Mutating a nanobody against a DUF327 domain-containing protein

The target was a DUF327 domain-containing protein from Clostridia: MRVSLSPEFGLPKDLLIHKEQSGQKFSEQLNVAEKTHLKYQMDLEFNAINEIGQRLCKKMLLKDLKEYRQRIAEFLKICISQGFSFKENYFQTRYGRSKVLSMIKIVNQKLIDLAQELLLENRDSLKVMALVDEISGLLLDIYA

The starting nanobody, numbered sequentially along its chain: EVQLVESGGGLVQAGGSLRLSCVASGINVILTFIAWYRQPPGNERDWVATILDSSTRYADSVKGRFTVSRDNAKNTLYLQMNSLEPEDTATYYCWDLDDDIWGQGTLVTVSS

All structures and binding effects described here came from computation, not from measurement.

1. The first variant combined R57E and L97Y. In the nanobody's CDR2, Arg57 lay against the target's Gln109 and Ile112 and formed a salt bridge with Asp113, while Leu97 in CDR3 only grazed target residues Ala115 and Leu119. Predicted affinity was far lower, and the starting design remained the current lead. The variant could not be placed reliably on the target. Glutamate would face Asp113 with a like charge, and tyrosine may have been too bulky for position 97, but the pairing left the cause open.

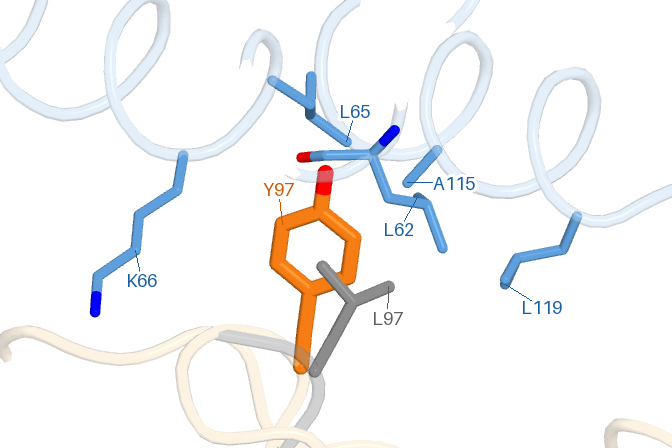
L97Y overlaid on the starting pose near Leu65, Ala115 and Leu119, with the old side chain in gray, the new one in orange and target residues in blue. The close-ups each come from a single predicted structure, whose polar contacts are dashed; only those that persist from model to model count as bonds in the text.

2. L52Y changed a CDR2 leucine that nestled among the target's Arg69, Asn108, Leu111 and Ile112. This mutation was predicted to destabilize the complex greatly and was dropped. No dependable binding arrangement emerged. Leucine probably fitted this partly hydrophobic patch closely, leaving little room for a rigid ring with a polar hydroxyl.

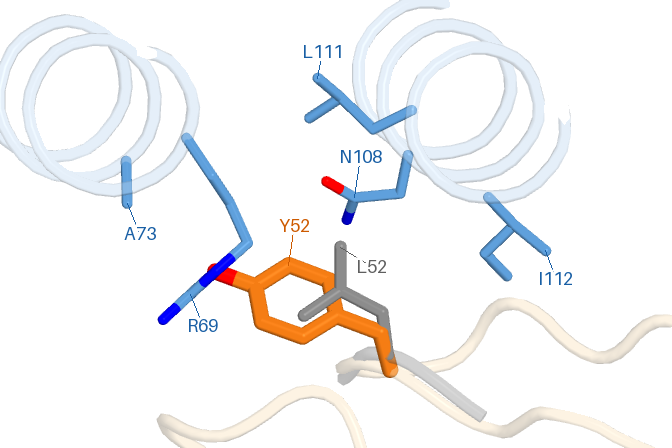
L52Y overlaid on the starting pose, with target residues Arg69, Asn108, Leu111 and Ile112.

3. L97R put a long, positively charged side chain in place of the CDR3 leucine that brushed the target's Ala115 and Leu119. It was predicted to be very harmful, so the lead was unchanged. The position of the nanobody on the target became uncertain. The nearby target surface was rich in leucines, which would offer a buried charge little compensation for lost water. Even a residue with faint contacts can be restricted in what may replace it.

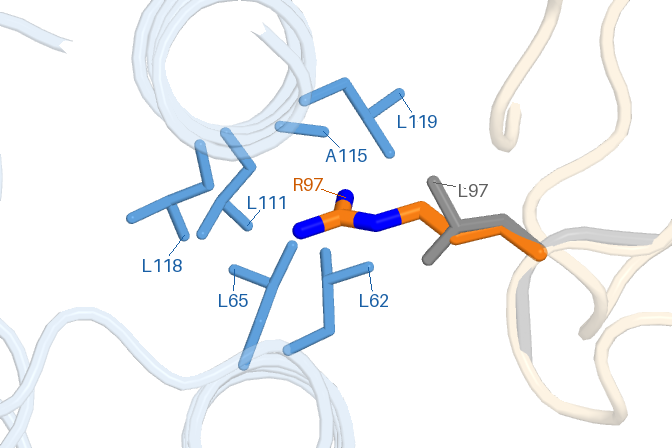
L97R overlaid on the starting pose, with target residues Leu62, Leu65, Ala115 and Leu119.

4. L52W was paired with D98E. Leu52 sat against the target's Arg69, Asn108, Leu111 and Ile112. Asp98 in CDR3 rested on the target's Lys66, shared a backbone hydrogen bond with it and formed a salt bridge with Arg69. Predicted affinity fell sharply, and neither mutation was kept. There was no trustworthy model of the complex to inspect. Since tyrosine alone had been so damaging at position 52, the still larger tryptophan was the likelier cause, and the effect of lengthening the acid at 98 stayed unknown.

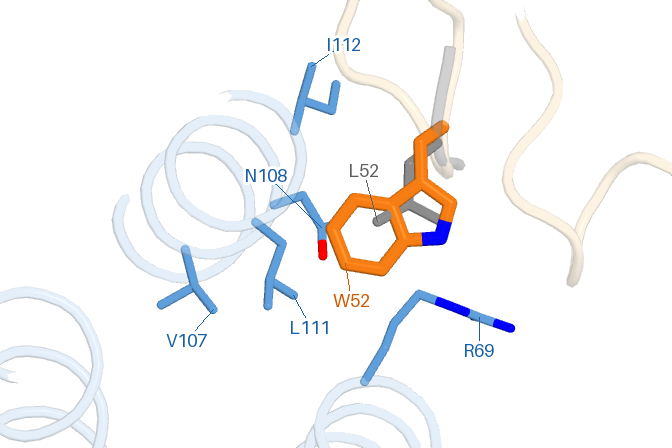
L52W overlaid on the starting pose, with target residues Arg69, Asn108, Leu111 and Ile112.

5. R57K and L97V came next. Arg57 had contacted the target's Gln109 and Ile112 and paired with Asp113, and Leu97 had lightly touched Ala115 and Leu119. Together the mutations were predicted to stabilize the complex greatly, and this variant became the current lead. Lys57 kept the Ile112 contact and the Asp113 salt bridge, while Val97 skimmed the target's Leu65 and Ala115. The nanobody's framework residue Tyr37 now reached Leu119, although Ser55 lost its hydrogen bond to the Lys105 backbone and Asp98 lost its backbone hydrogen bond with Lys66. Smaller side chains that preserved the charge at 57 and the hydrophobicity at 97 may have let the nanobody settle more comfortably against the target's helices. Neither mutation could be credited alone.

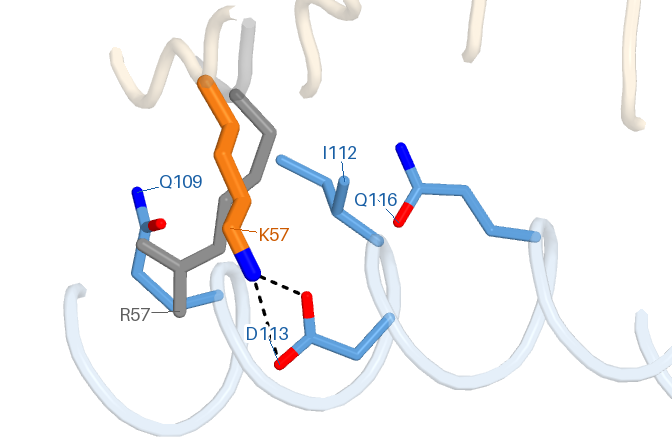
R57K with target residues Gln109, Ile112, Asp113 and Gln116.

6. S55T added a methyl group to a CDR2 serine that, in the current lead, hydrogen-bonded to the target's Asn108. Predicted affinity was higher, and the mutation was carried forward into a new lead. Thr55 retained the hydrogen bond and also pressed against Asn108, while the neighboring Thr56 lost a backbone hydrogen bond with the target's Gln109. The gain probably came from keeping the useful hydroxyl while adding a little contact surface.

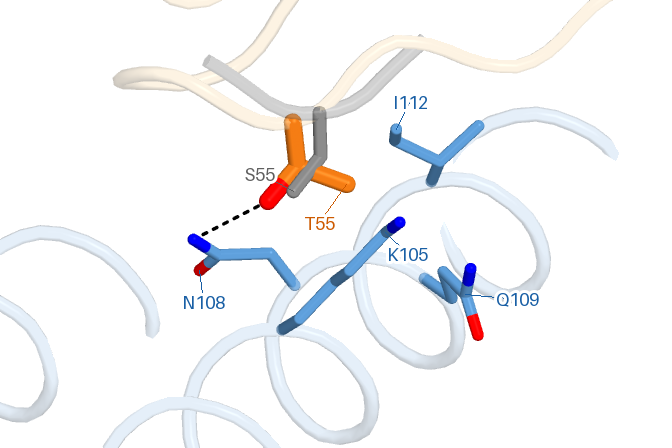
S55T with target residues Lys105, Asn108, Gln109 and Ile112.

7. This variant carried F33L and D99N. Phe33 in CDR1 spread across the target's Arg69, Leu111, Ile112 and Ala115, and Asp99 in CDR3 formed a salt bridge with Lys66. The pair was predicted to be harmful and was set aside. Leu33 reached only Arg69, and Asn99 made a neutral hydrogen bond to Lys66. The nanobody's Lys57 gained a hydrogen bond to Gln116, but Tyr37 lost contact with Leu119, Trp95 lost contact with Leu62, and Thr55 no longer hydrogen-bonded to Asn108. Both the thinner hydrophobic coverage and the missing charge pair could have contributed.

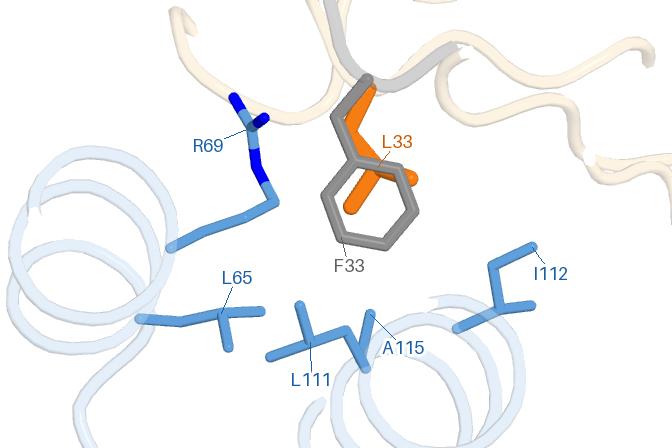
F33L with target residues Arg69, Leu111, Ile112 and Ala115.

8. L52Q was tried with V97W. Leu52 occupied the target patch formed by Arg69, Asn108, Leu111 and Ile112, whereas Val97 made only glancing contact with Leu62, Leu65 and Ala115. Predicted affinity was much lower, and the current lead stood. The prediction did not settle on a credible complex. Glutamine would bring a polar amide up to Leu111 and Ile112, and tryptophan might crowd a site where valine had fitted. Either could have been enough.

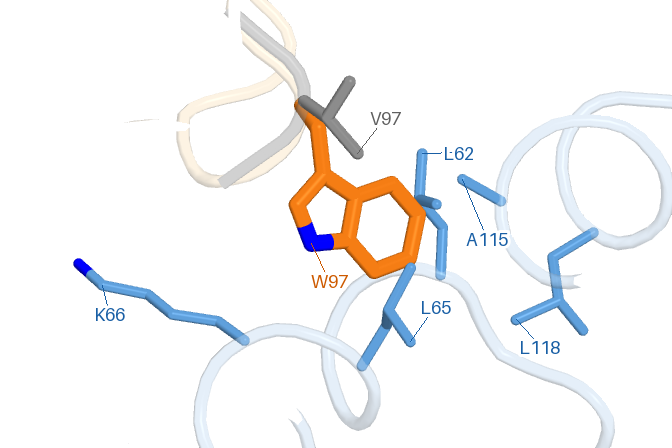
V97W overlaid on the lead's pose, with target residues Leu62, Leu65 and Ala115.

9. F33Y and D98I altered the CDR1 ring that covered the target's Arg69, Leu111, Ile112 and Ala115, along with the CDR3 aspartate that leaned on Lys66 and paired with Arg69. The combination was predicted to destabilize the complex severely and was discarded. How this variant would sit on the target was unclear. Tyrosine may have pushed a hydroxyl into a largely nonpolar site, and isoleucine could not form a salt bridge, but their effects could not be separated.

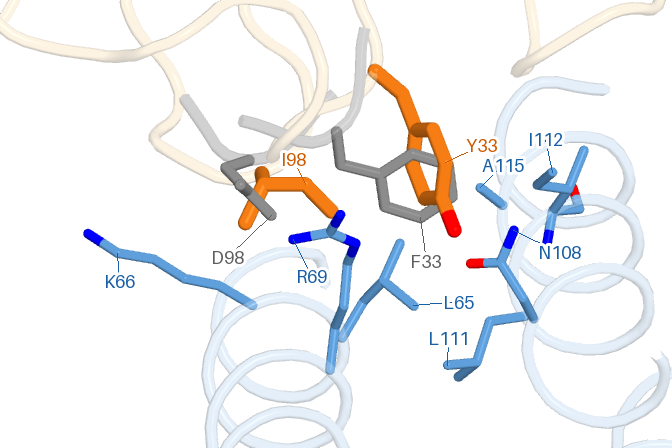
F33Y and D98I with target residues Lys66, Arg69, Leu111, Ile112 and Ala115.

10. D53P and D100E changed two other aspartates in the nanobody. Asp53 in CDR2 was just within reach of the target's Asn108, and Asp100 in CDR3 lay against Leu62. These mutations were predicted to be very harmful, and the lead stayed as it was. No reliable bound arrangement was found, and the modest original contacts did not explain so large a loss. Proline restricts the backbone and may have distorted the loop carrying Leu52 and Thr55, though a cost from the longer Glu100 could not be excluded.

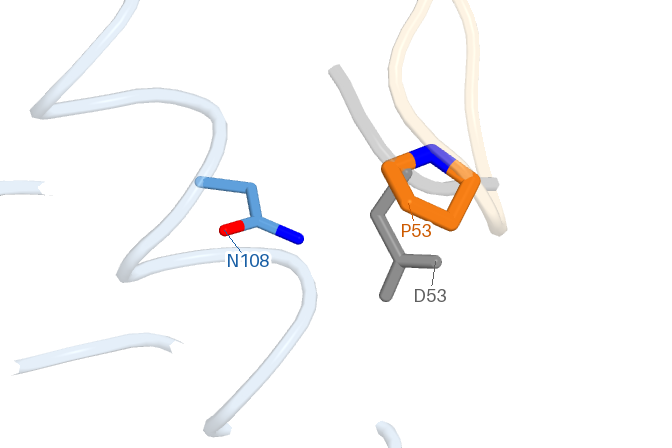
D53P overlaid on the lead's pose, beside target residue Asn108.

11. W95I and D98Y were both in CDR3. Trp95 spanned the target's Leu62 and Leu119, and Asp98 touched Lys66 while forming its salt bridge with Arg69. Predicted affinity was lower, so both mutations were left behind. Ile95 had no consistent contact with the target, while Tyr98 lay along Leu65, Lys66 and Arg69. Elsewhere in the nanobody, Asp53 gained a salt bridge with Arg69 and Val97 met Leu119. However, Phe33 parted from Arg69, Trp102 parted from Leu119, and Asp99 lost its salt bridge with Lys66. A ring could thus be accommodated at 98 in this variant, but the new contacts apparently did not repay the loss of the tryptophan and the original charge pairs.

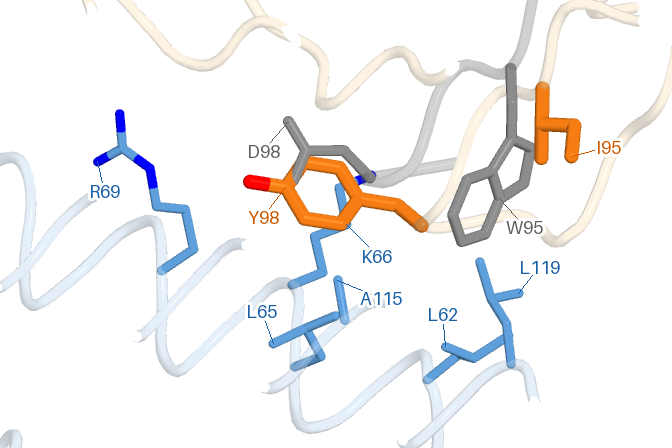
D98Y and W95I with target residues Leu62, Leu65, Lys66, Arg69 and Leu119.

12. L31D and T32A changed adjacent CDR1 residues. Leu31 made a backbone hydrogen bond with the target's Arg69, and Thr32 had no persistent contact with the target. The pair was predicted to be helpful, and this variant took over as the current lead. Asp31 only grazed Arg69, Ala32 still made no regular contact, and the nanobody's Phe33 lost touch with Leu111. These contacts did not account for the gain. A negative charge in the vicinity of Arg69 or a more favorable loop shape might have helped, but neither mutation was tested alone.

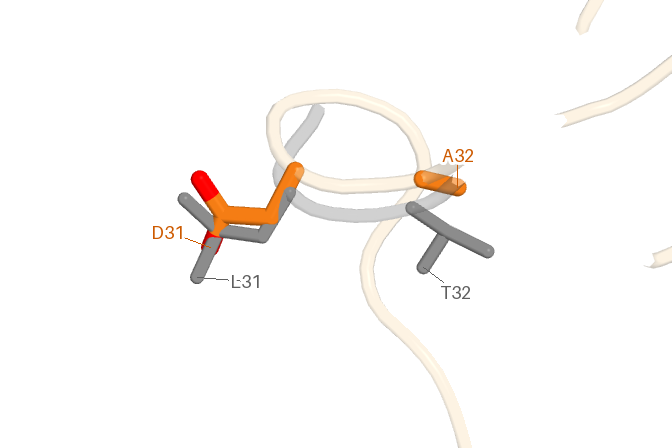
L31D and T32A, with no target residue close enough to be drawn.

13. T56I replaced a CDR2 threonine that had no lasting contact with the target in the current lead. Predicted affinity dropped steeply, and the mutation was not adopted. The variant could not be positioned with any certainty, and no lost contact explained why. Thr56 lay between the contacting residues Thr55 and Lys57, so its small polar side chain may have helped maintain the shape of that segment.

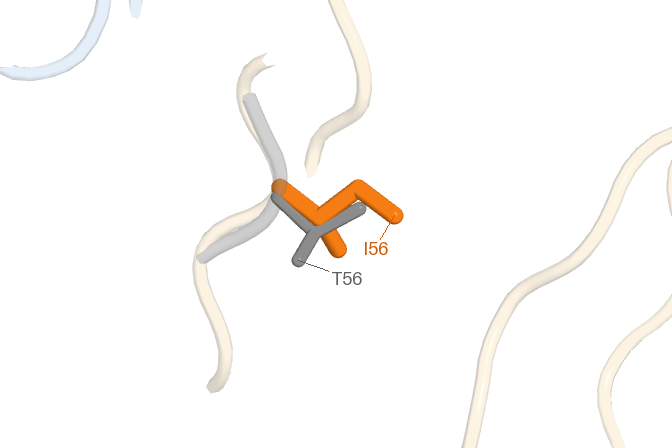
T56I overlaid on the lead's pose, with no target residue close enough to be drawn.

14. L52P altered the CDR2 leucine seated among the target's Arg69, Asn108, Leu111 and Ile112. The complex was predicted to be strongly destabilized, and the lead kept its leucine. No convincing binding geometry remained. Proline would fill less of the patch and remove a backbone hydrogen-bond donor. Taken with the tyrosine, tryptophan and glutamine variants, this suggested that the site needed both the shape and the nonpolar character of leucine.

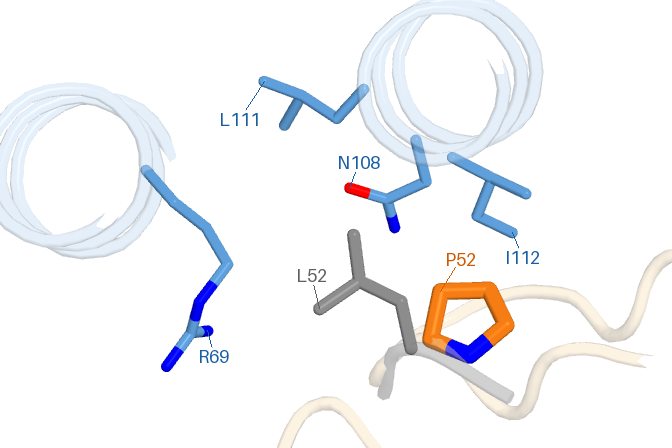
L52P overlaid on the lead's pose, with target residues Arg69, Asn108, Leu111 and Ile112.

15. V97W and D98W placed adjacent tryptophans in CDR3. Val97 had brushed the target's Leu62, Leu65 and Ala115, and Asp98 had contacted Lys66 and paired with Arg69. This variant was predicted to be highly harmful and was not kept. Its placement on the target was unresolved. Every variant with a residue larger than leucine at 97 had fared very poorly, which pointed to crowding there, although losing the acid at 98 may have added to the cost.

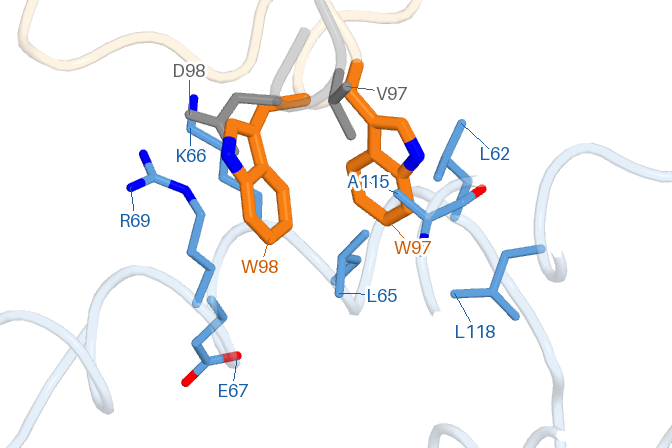
V97W and D98W overlaid on the lead's pose, with target residues Leu62, Leu65, Lys66, Arg69 and Ala115.

The best design overall was the lead from variant 12, carrying L31D, T32A, S55T, R57K and L97V. Its predicted affinity was far higher than that of the starting nanobody, and its interface was modelled with confidence.

Its sequence was: EVQLVESGGGLVQAGGSLRLSCVASGINVIDAFIAWYRQPPGNERDWVATILDSTTKYADSVKGRFTVSRDNAKNTLYLQMNSLEPEDTATYYCWDVDDDIWGQGTLVTVSS

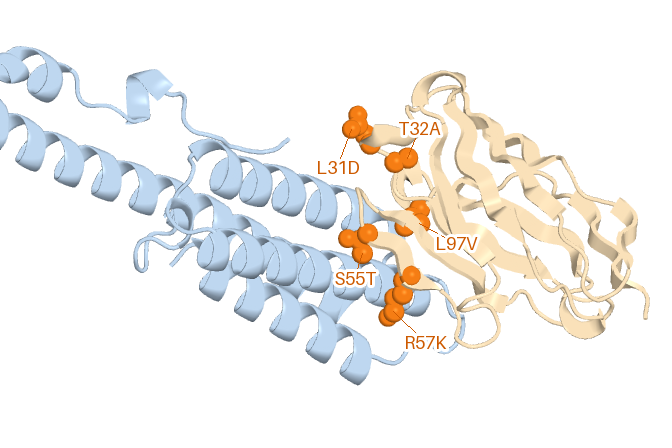
The whole final complex, with the target in pale blue, the nanobody in pale orange and the side chains that differ from the start as orange spheres.

For this target, the predictions favored close-fitting hydrophobic side chains against its helices. The nanobody's Leu52 covered Arg69, Asn108, Leu111 and Ile112, Phe33 covered Arg69, Ile112 and Ala115, and Thr50 added contact with Ile112. Trp95 spanned the target's Leu62 and Leu119, with Asp100 also against Leu62. The framework took part as well, with Tyr37 and Trp102 on Leu119 and Trp47 on Gln116.

Around these contacts, the predictions favored complementary polar groups: a lysine at 57 facing the target's Asp113, aspartates at 98 and 99 facing Arg69 and Lys66, and a threonine at 55 hydrogen-bonding to Asn108. A small nonpolar residue suited position 97, and Asp31 with Ala32 was favored as a pair for reasons the contacts did not reveal.

The clearest things to avoid, each predicted to be very harmful alone, were tyrosine or proline at 52, arginine at 97 and isoleucine at 56. Evidence from paired mutations also argued, less directly, against large rings at 97, proline at 53, replacing Phe33 or Trp95, and removing or reversing the charges at 57, 98 and 99.